# Reading a minibinder's interface with a GON domain-containing protein

The target is a GON domain-containing protein: MGDKDLVGRCGLYCGACGIYRAHKDDGEYLGRVASFLKCPPEKVRCEGCQVLTPECWGNECEIVKCLNEKGHQFCYECSAYDKHTCQRFEKFSGEYLKEDKVDLRANLSRIKAGEVDAWLKESAENFRCIHCGKPLPTSSFRKKCYHCGQELPS

The starting minibinder is: SPHHKIESVEDLLEMLEEFKEHFPDLLLDFEHKDGKIILYFRIDDDGEERILRMEFDDDIEFEDFLDLFLDELGPYLSHDHKMFALHFFDHYLN

The predicted pose of the binder on its target:
Amino acid sequence: MGDKDLVGRCGLYCGACGIYRAHKDDGEYLGRVASFLKCPPEKVRCEGCQVLTPECWGNECEIVKCLNEKGHQFCYECSAYDKHTCQRFEKFSGEYLKEDKVDLRANLSRIKAGEVDAWLKESAENFRCIHCGKPLPTSSFRKKCYHCGQELPS
Amino acid sequence: SPHHKIESVEDLLEMLEEFKEHFPDLLLDFEHKDGKIILYFRIDDDGEERILRMEFDDDIEFEDFLDLFLDELGPYLSHDHKMFALHFFDHYLN
Repeated sequence: MGDKDLVGRCGLYCGACGIYRAHKDDGEYLGRVASFLKCPPEKVRCEGCQVLTPECWGNECEIVKCLNEKGHQFCYECSAYDKHTCQRFEKFSGEYLKEDKVDLRANLSRIKAGEVDAWLKESAENFRCIHCGKPLPTSSFRKKCYHCGQELPS
Repeated sequence: SPHHKIESVEDLLEMLEEFKEHFPDLLLDFEHKDGKIILYFRIDDDGEERILRMEFDDDIEFEDFLDLFLDELGPYLSHDHKMFALHFFDHYLN
């Protein structure tokens, strides 16, 4: 099942966003993320990048603010994206690629090509613990699964 | 293959070198001397750029280091910096 609300405007699969997962999984992981961010757990909220409400963490995202100001839905609609001259996106996407091995440009290429349903299905399958099958954020795949405690392949 | 658990001062220093590479506009430099680790951050303090200096004993436990690091630096982190710091440090947390 694909949920188009989870199509990140920057190319992230929102089902594997740390904030989304913390909000949906609640419990110990929510507490850990809230403690790390030094904010109350009720501020760690997200329903997906396409459907941000005023209380969602993502409202302060610099990518989202930029897209709203320019009237774009996705970063690939901006001329600076194709020219690789948007420092904000280059830094943002570079961090995801280096830290989590997630290629936001490749994702946006598939989204632009109309492959959204297939991409959502693959993403939902890919960002799961291989032992217990429960969803995980992009950052968890180099350590233990916080659902079942089993080591994940790096 | 890289180790993600911080168990020694050498692990902490290696992690800081990685952090500096990922956030060169934030962590300008660090040094280890006389049993101390000293960090130098460039921050925007109410519109003015300044250097925030932090000092830690080199035998600090990683979770204590991280808690103090985020308490001191957190007020100056942008929304995006907080998210990338979360992604960065999550590789070192259990």

All structures and binding effects here are computed predictions, plausible estimates rather than measurements.

## The second and third helices

Does L70M, in the binder's second helix, improve recognition of the target?

Result: Yes, predicted recognition improves. L70 rests against target F36, and M70 keeps that contact while also reaching target K38. The longer, flexible methionine probably suits a surface formed by an aromatic ring and a lysine's hydrocarbon stem. This mutant becomes the template, the best design so far, on which new mutants are built and judged.

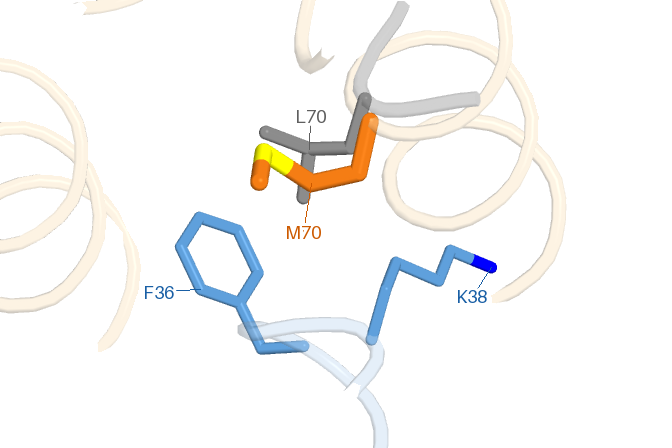
L70M beside target F36 and K38, with the old side chain gray, the new one orange and target residues blue. Dashes in these pictures mark polar contacts in a single prediction; some don't hold up in repeat predictions, and the text doesn't count them.

What happens to binding if we introduce D80H in the third helix?

Result: Predicted binding stays put. D80 touches target F92 and lies near the like-charged E62. H80 instead meets target E95, Y96 and E99 and hydrogen bonds to D100. The binder also shifts, and its H22 and H79 lose some contacts, which may cancel the benefit. The template keeps D80.

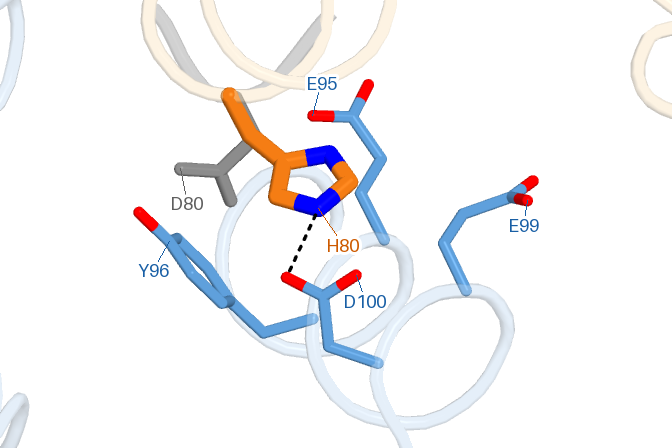
D80H with target E95, Y96, E99 and D100, the old binder overlaid on the new pose.

With F84N, also in the third helix, does the binder become less sticky?

Result: No, it is predicted to be about equally sticky. F84 lies against target F92, E95 and Y96, whereas the small, polar asparagine only grazes F92. The contacts do not explain why giving up the ring costs so little. F84 stays.

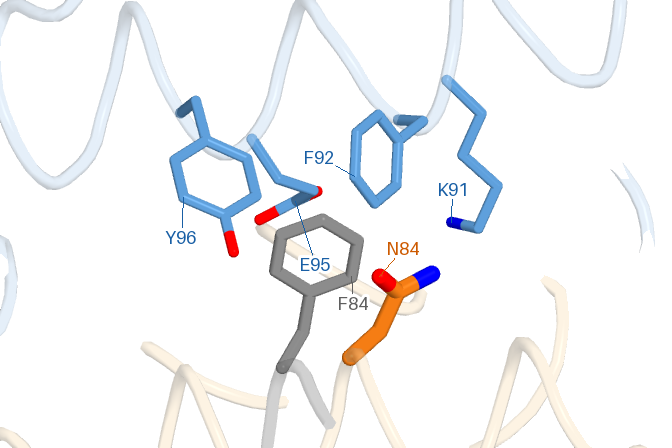
F84N near target K91, F92, E95 and Y96.

## The amino terminus

Does S1G, at the very start of the binder, improve recognition?

Result: No, modelled recognition is essentially unaffected. S1 just brushes target S154, while G1 forms a backbone hydrogen bond with target E151. A contact between chain ends, which are often mobile, may be worth little. The mutation is not kept.

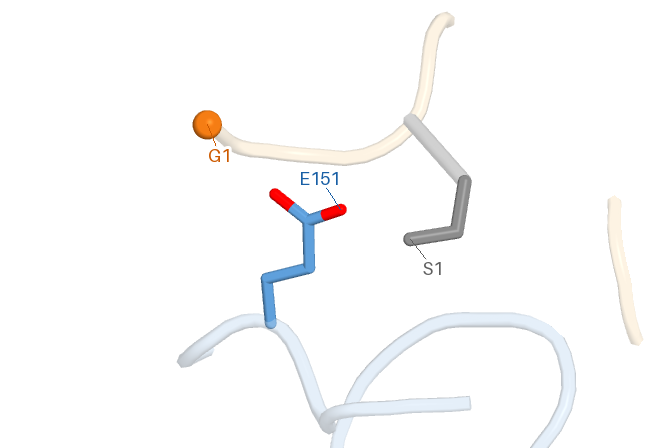
S1G and target E151, with the old binder superimposed on the new pose.

## The third helix and its tail

Suppose we introduce H91Q near the end of the third helix. What happens to binding?

Result: Predicted binding increases. H91 leans on target R142, while Q91 contacts the neighboring F141. Glutamine is polar, neutral and more flexible, so it may fit this target loop more comfortably, though the contacts offer no firm explanation. Q91 joins the template.

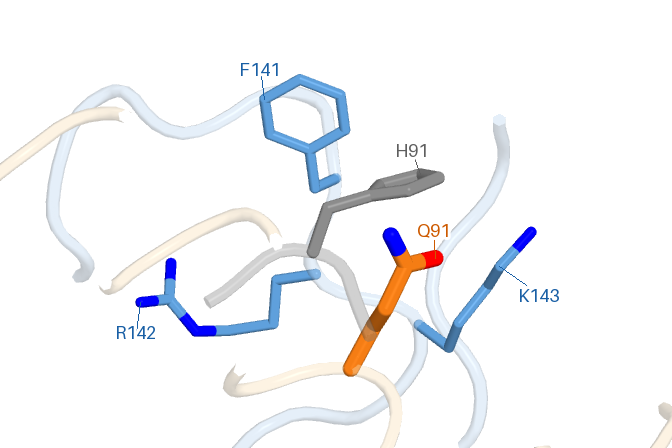
H91Q beside target F141, R142 and K143.

Compared with the template, does the third-helix mutant L86F bind better?

Result: Yes, computed binding improves. L86 touches target V33 and F36. F86 holds both and adds Y29 and R32 on the same target helix, while binder M83 gains contact with target V33. The broad ring seems to cover this largely nonpolar patch more fully than leucine can. F86 is carried forward.

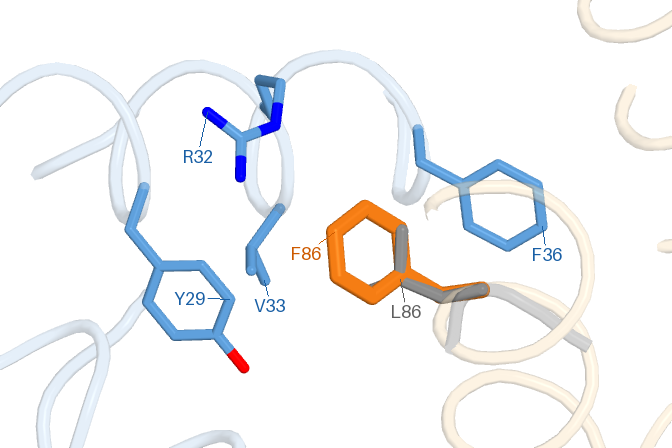
L86F against target Y29, R32, V33 and F36.

With D80H/N94W, which changes the third helix and the tail, does the binder become less sticky?

Result: No, it is predicted to become stickier. D80 touches target F92 but sits near the negative E95. H80 keeps the F92 contact, removes that repulsion, and both touches and hydrogen bonds to target Y96. In the tail, N94 hardly reaches target R32 and K144, whereas W94 spreads across both, plus C145 and Y146. This mutant alone cannot divide the credit, and both mutations enter the template.

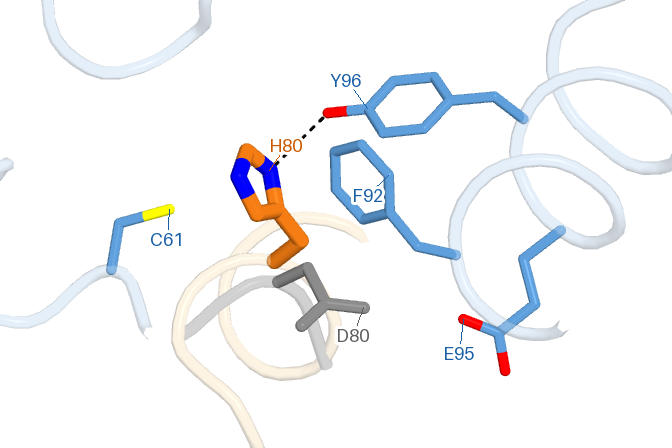
D80H among target C61, F92, E95 and Y96.

## Around target R32, F36 and K38

Does L66Y/D67E, in the second helix, improve recognition?

Result: No, predicted recognition worsens. Y66 settles against target F36, which L66 only skims, but E67 loses the salt bridge that D67 makes with target K38. Binder F69 also leaves target F36, so the tyrosine may merely displace an existing contact. Either mutation could be responsible, and neither is kept.

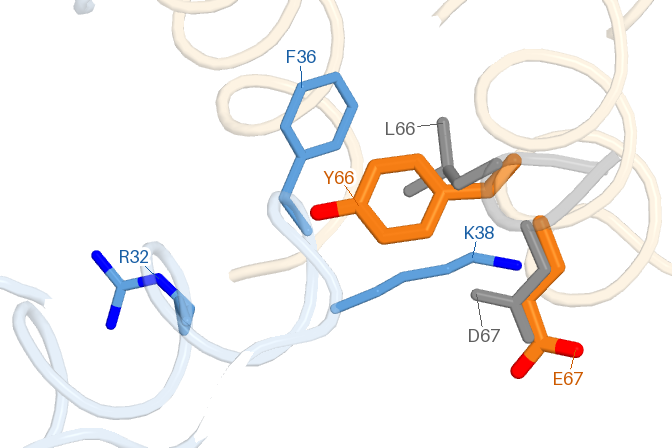
L66Y/D67E with target R32, F36 and K38.

What happens to binding if W94N restores the original tail?

Result: Predicted binding holds steady. N94 touches target R32 but gives up the tryptophan's contacts with target K144, C145 and Y146, so that broad contact apparently adds little. This points to H80 as the more useful half of D80H/N94W, although D80H makes no clear difference on an earlier template. The template retains W94.

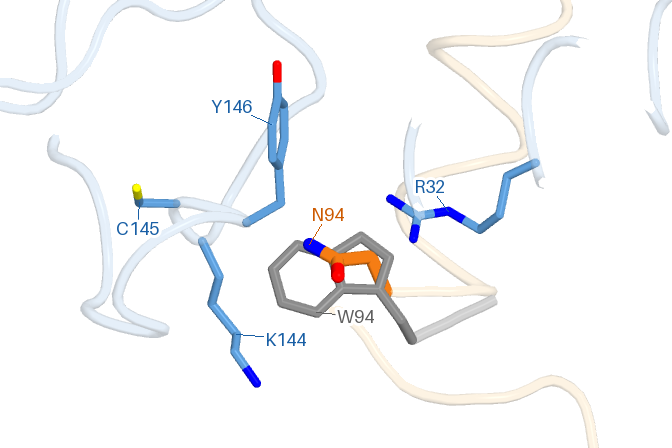
W94N beside target R32, K144, C145 and Y146.

Does P24D/F86I, changing the loop after the first helix and the middle of the third, bind better than the template?

Result: No, modelled binding declines. D24 forms a salt bridge with target K98, which P24 scarcely reaches. I86 keeps target V33 and F36 and adds L37, but loses Y29 and R32. Losing the ring is a plausible cause, given how leucine fares here. However, binder D25 also ends up near the like-charged target E95, and the two mutations cannot be separated. Both are dropped.

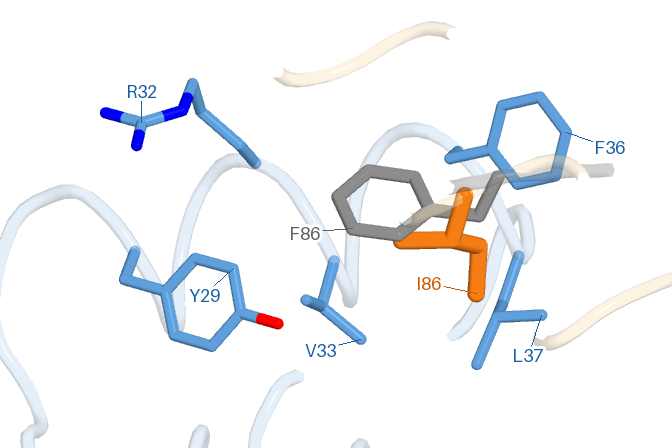
F86I with target Y29, R32, V33, F36 and L37.

## The amino terminus and second helix

Does H3Y, in the binder's opening loop, make it less sticky?

Result: No, it is expected to be about as sticky. H3 makes only glancing contact with target K143 and K144, while Y3 lies against K143. Resting a ring on a flexible lysine at the edge of the interface probably offers little. H3 remains.

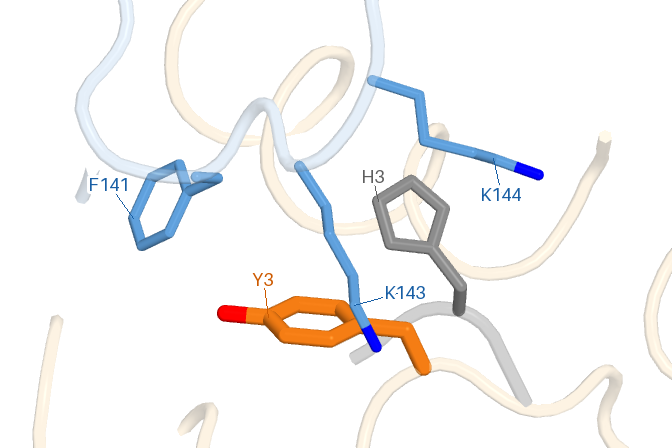
H3Y near target F141, K143 and K144.

Does M70D, in the second helix, improve recognition?

Result: No, computed recognition worsens. D70 gains a salt bridge with target K38 but loses methionine's contact with target F36, and binder F69 comes away from that ring too. Leucine and methionine both reach F36, so nonpolar coverage seems more valuable here than another charge pair. The template keeps M70.

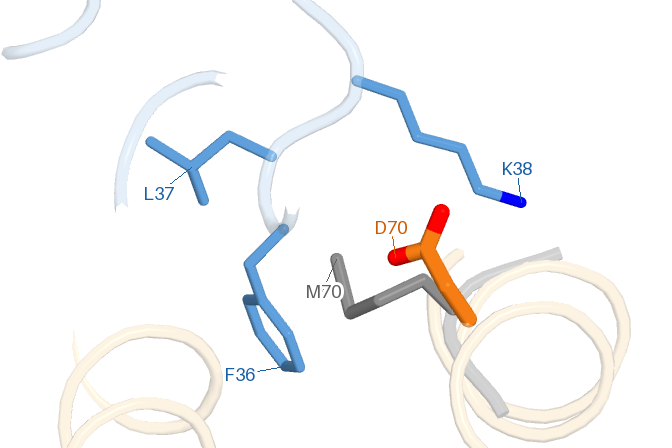
M70D beside target F36, L37 and K38.

If we introduce D67W, a helical turn earlier, what happens to binding?

Result: Predicted binding stays about level. The salt bridge from D67 to target K38 disappears, but W67 still lies along that lysine and makes a backbone hydrogen bond with it. Staying in touch with K38 may matter more than charge, which would also fit the decline with L66Y/D67E. D67 is retained.

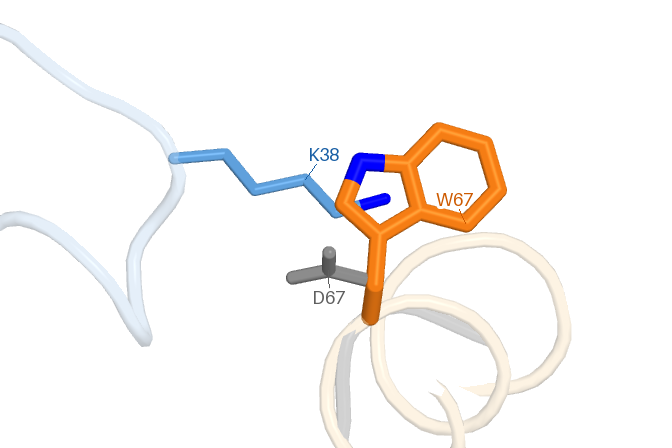
D67W next to target K38.

Compared with the template, does D71Y in the same helix bind better?

Result: No, modelled binding is on a par. D71 forms a salt bridge with target K38, and Y71 finds no lasting partner on the target. The bridge looks dispensable, perhaps because binder D67 already pairs with that lysine. The template is unchanged.

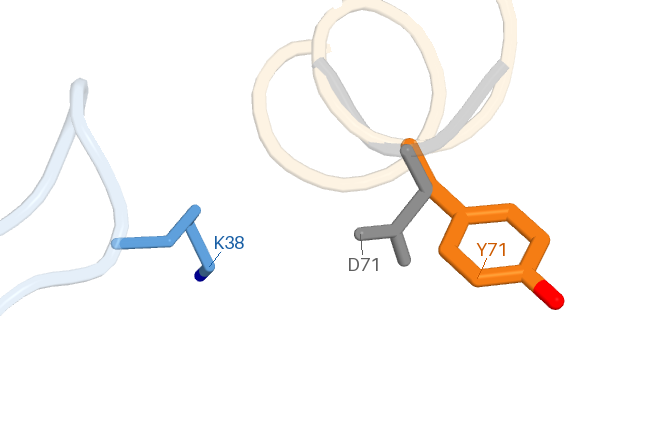
D71Y and target K38.

## The middle of the third helix

With F86H, does the binder become less sticky?

Result: Yes, it is predicted to be far less sticky. H86 still touches target V33 and F36 but loses phenylalanine's reach to Y29 and R32. Hydrogen bonds from binder H79 to target W57 and from binder H87 to target Y29 also vanish. A ring alone is apparently not enough: histidine is smaller and more polar, probably a poor match for this greasy patch. F86 stays.

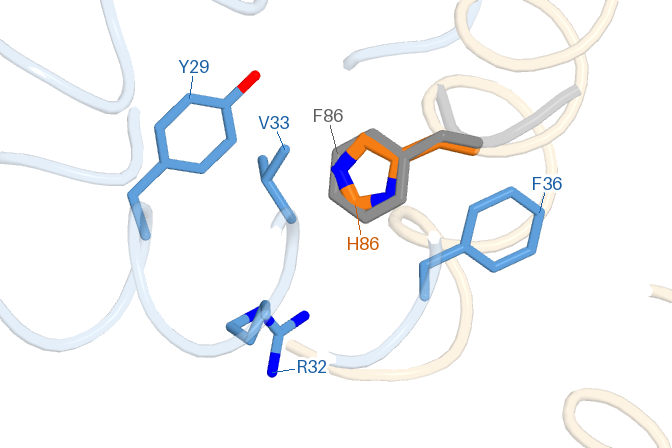
F86H against target Y29, R32, V33 and F36.

Does F88D improve recognition of the target?

Result: No, predicted recognition worsens sharply. F88 sits against target F141, whereas D88 forms a salt bridge with target R142. Binder H22 and F23 lose their hold on F141 as well. This suggests that F88 organizes a cluster of rings around F141, which a charge pair cannot replace. The mutation is discarded.

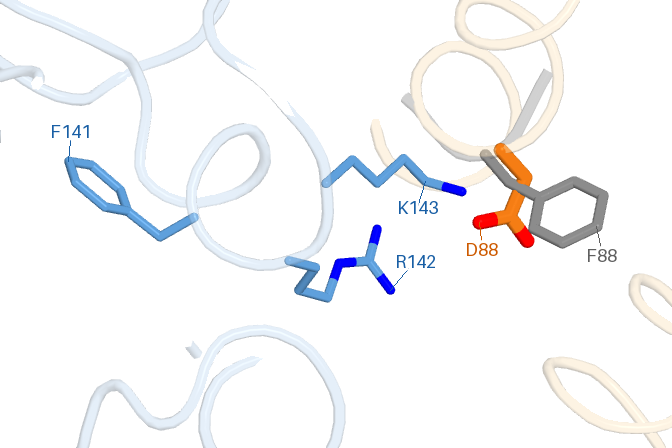
F88D near target F141, R142 and K143.

What happens to binding with H80M/F88W?

Result: Computed binding decreases greatly. M80 keeps target F92 but loses histidine's contact and hydrogen bond with target Y96. W88 leaves target F141 and only grazes R142, and binder H22 and F23 again part from F141. Tryptophan may be too bulky for the cluster, although either mutation could contribute to the loss. Neither is adopted.

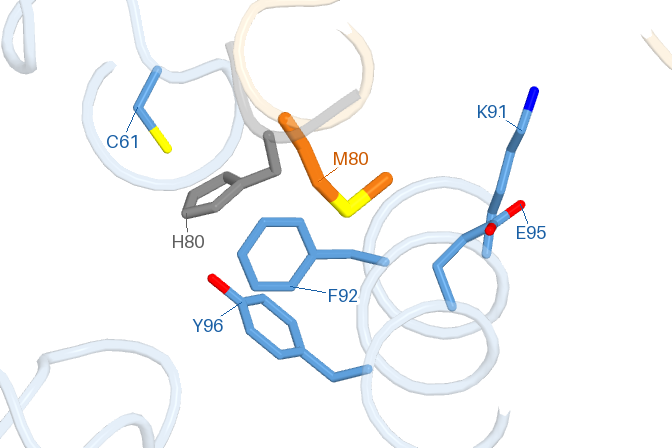
H80M among target C61, K91, F92, E95 and Y96.

## The whole interface

The best design overall carries L70M/D80H/L86F/H91Q/N94W. It is predicted to bind far better than the starting design, and its interface is modelled with confidence.

Its sequence is: SPHHKIESVEDLLEMLEEFKEHFPDLLLDFEHKDGKIILYFRIDDDGEERILRMEFDDDIEFEDFLDLFMDELGPYLSHHHKMFAFHFFDQYLW

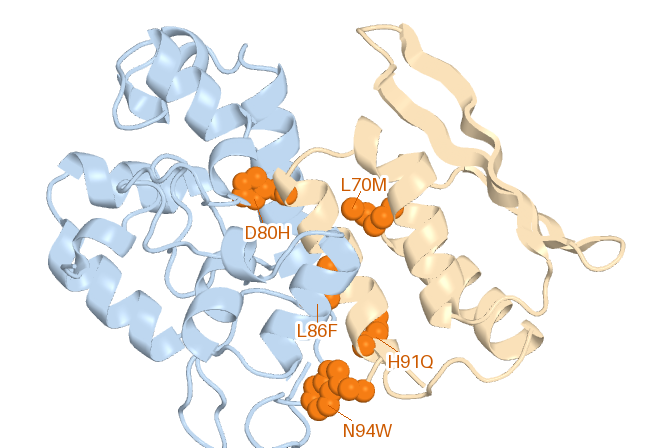
The final complex, with the target pale blue, the binder pale orange and side chains that differ from the start shown as orange spheres.

The predictions favor a binder whose third helix covers the target's exposed aromatic residues with well-fitted side chains. Phenylalanine is the preferred residue of those tried at binder position 86, where it spans target Y29, R32, V33 and F36, and at 88, where it joins binder H22 and F23 around target F141. From the second helix, a long nonpolar methionine at 70 reaches both target F36 and K38.

Polar side chains have their places too. The predictions favor glutamine over histidine at binder position 91 and, less certainly, histidine at 80, where it can hydrogen bond to target Y96. Binder positions 1, 3, 71, 84 and 94 tolerate the substitutions tried, and 67 accepts a tryptophan that stays in contact with target K38.

What the predictions disfavor is a smaller or more polar side chain at 86, any change that breaks up the rings around target F141, and trading nonpolar contact at 70 or 88 for a salt bridge.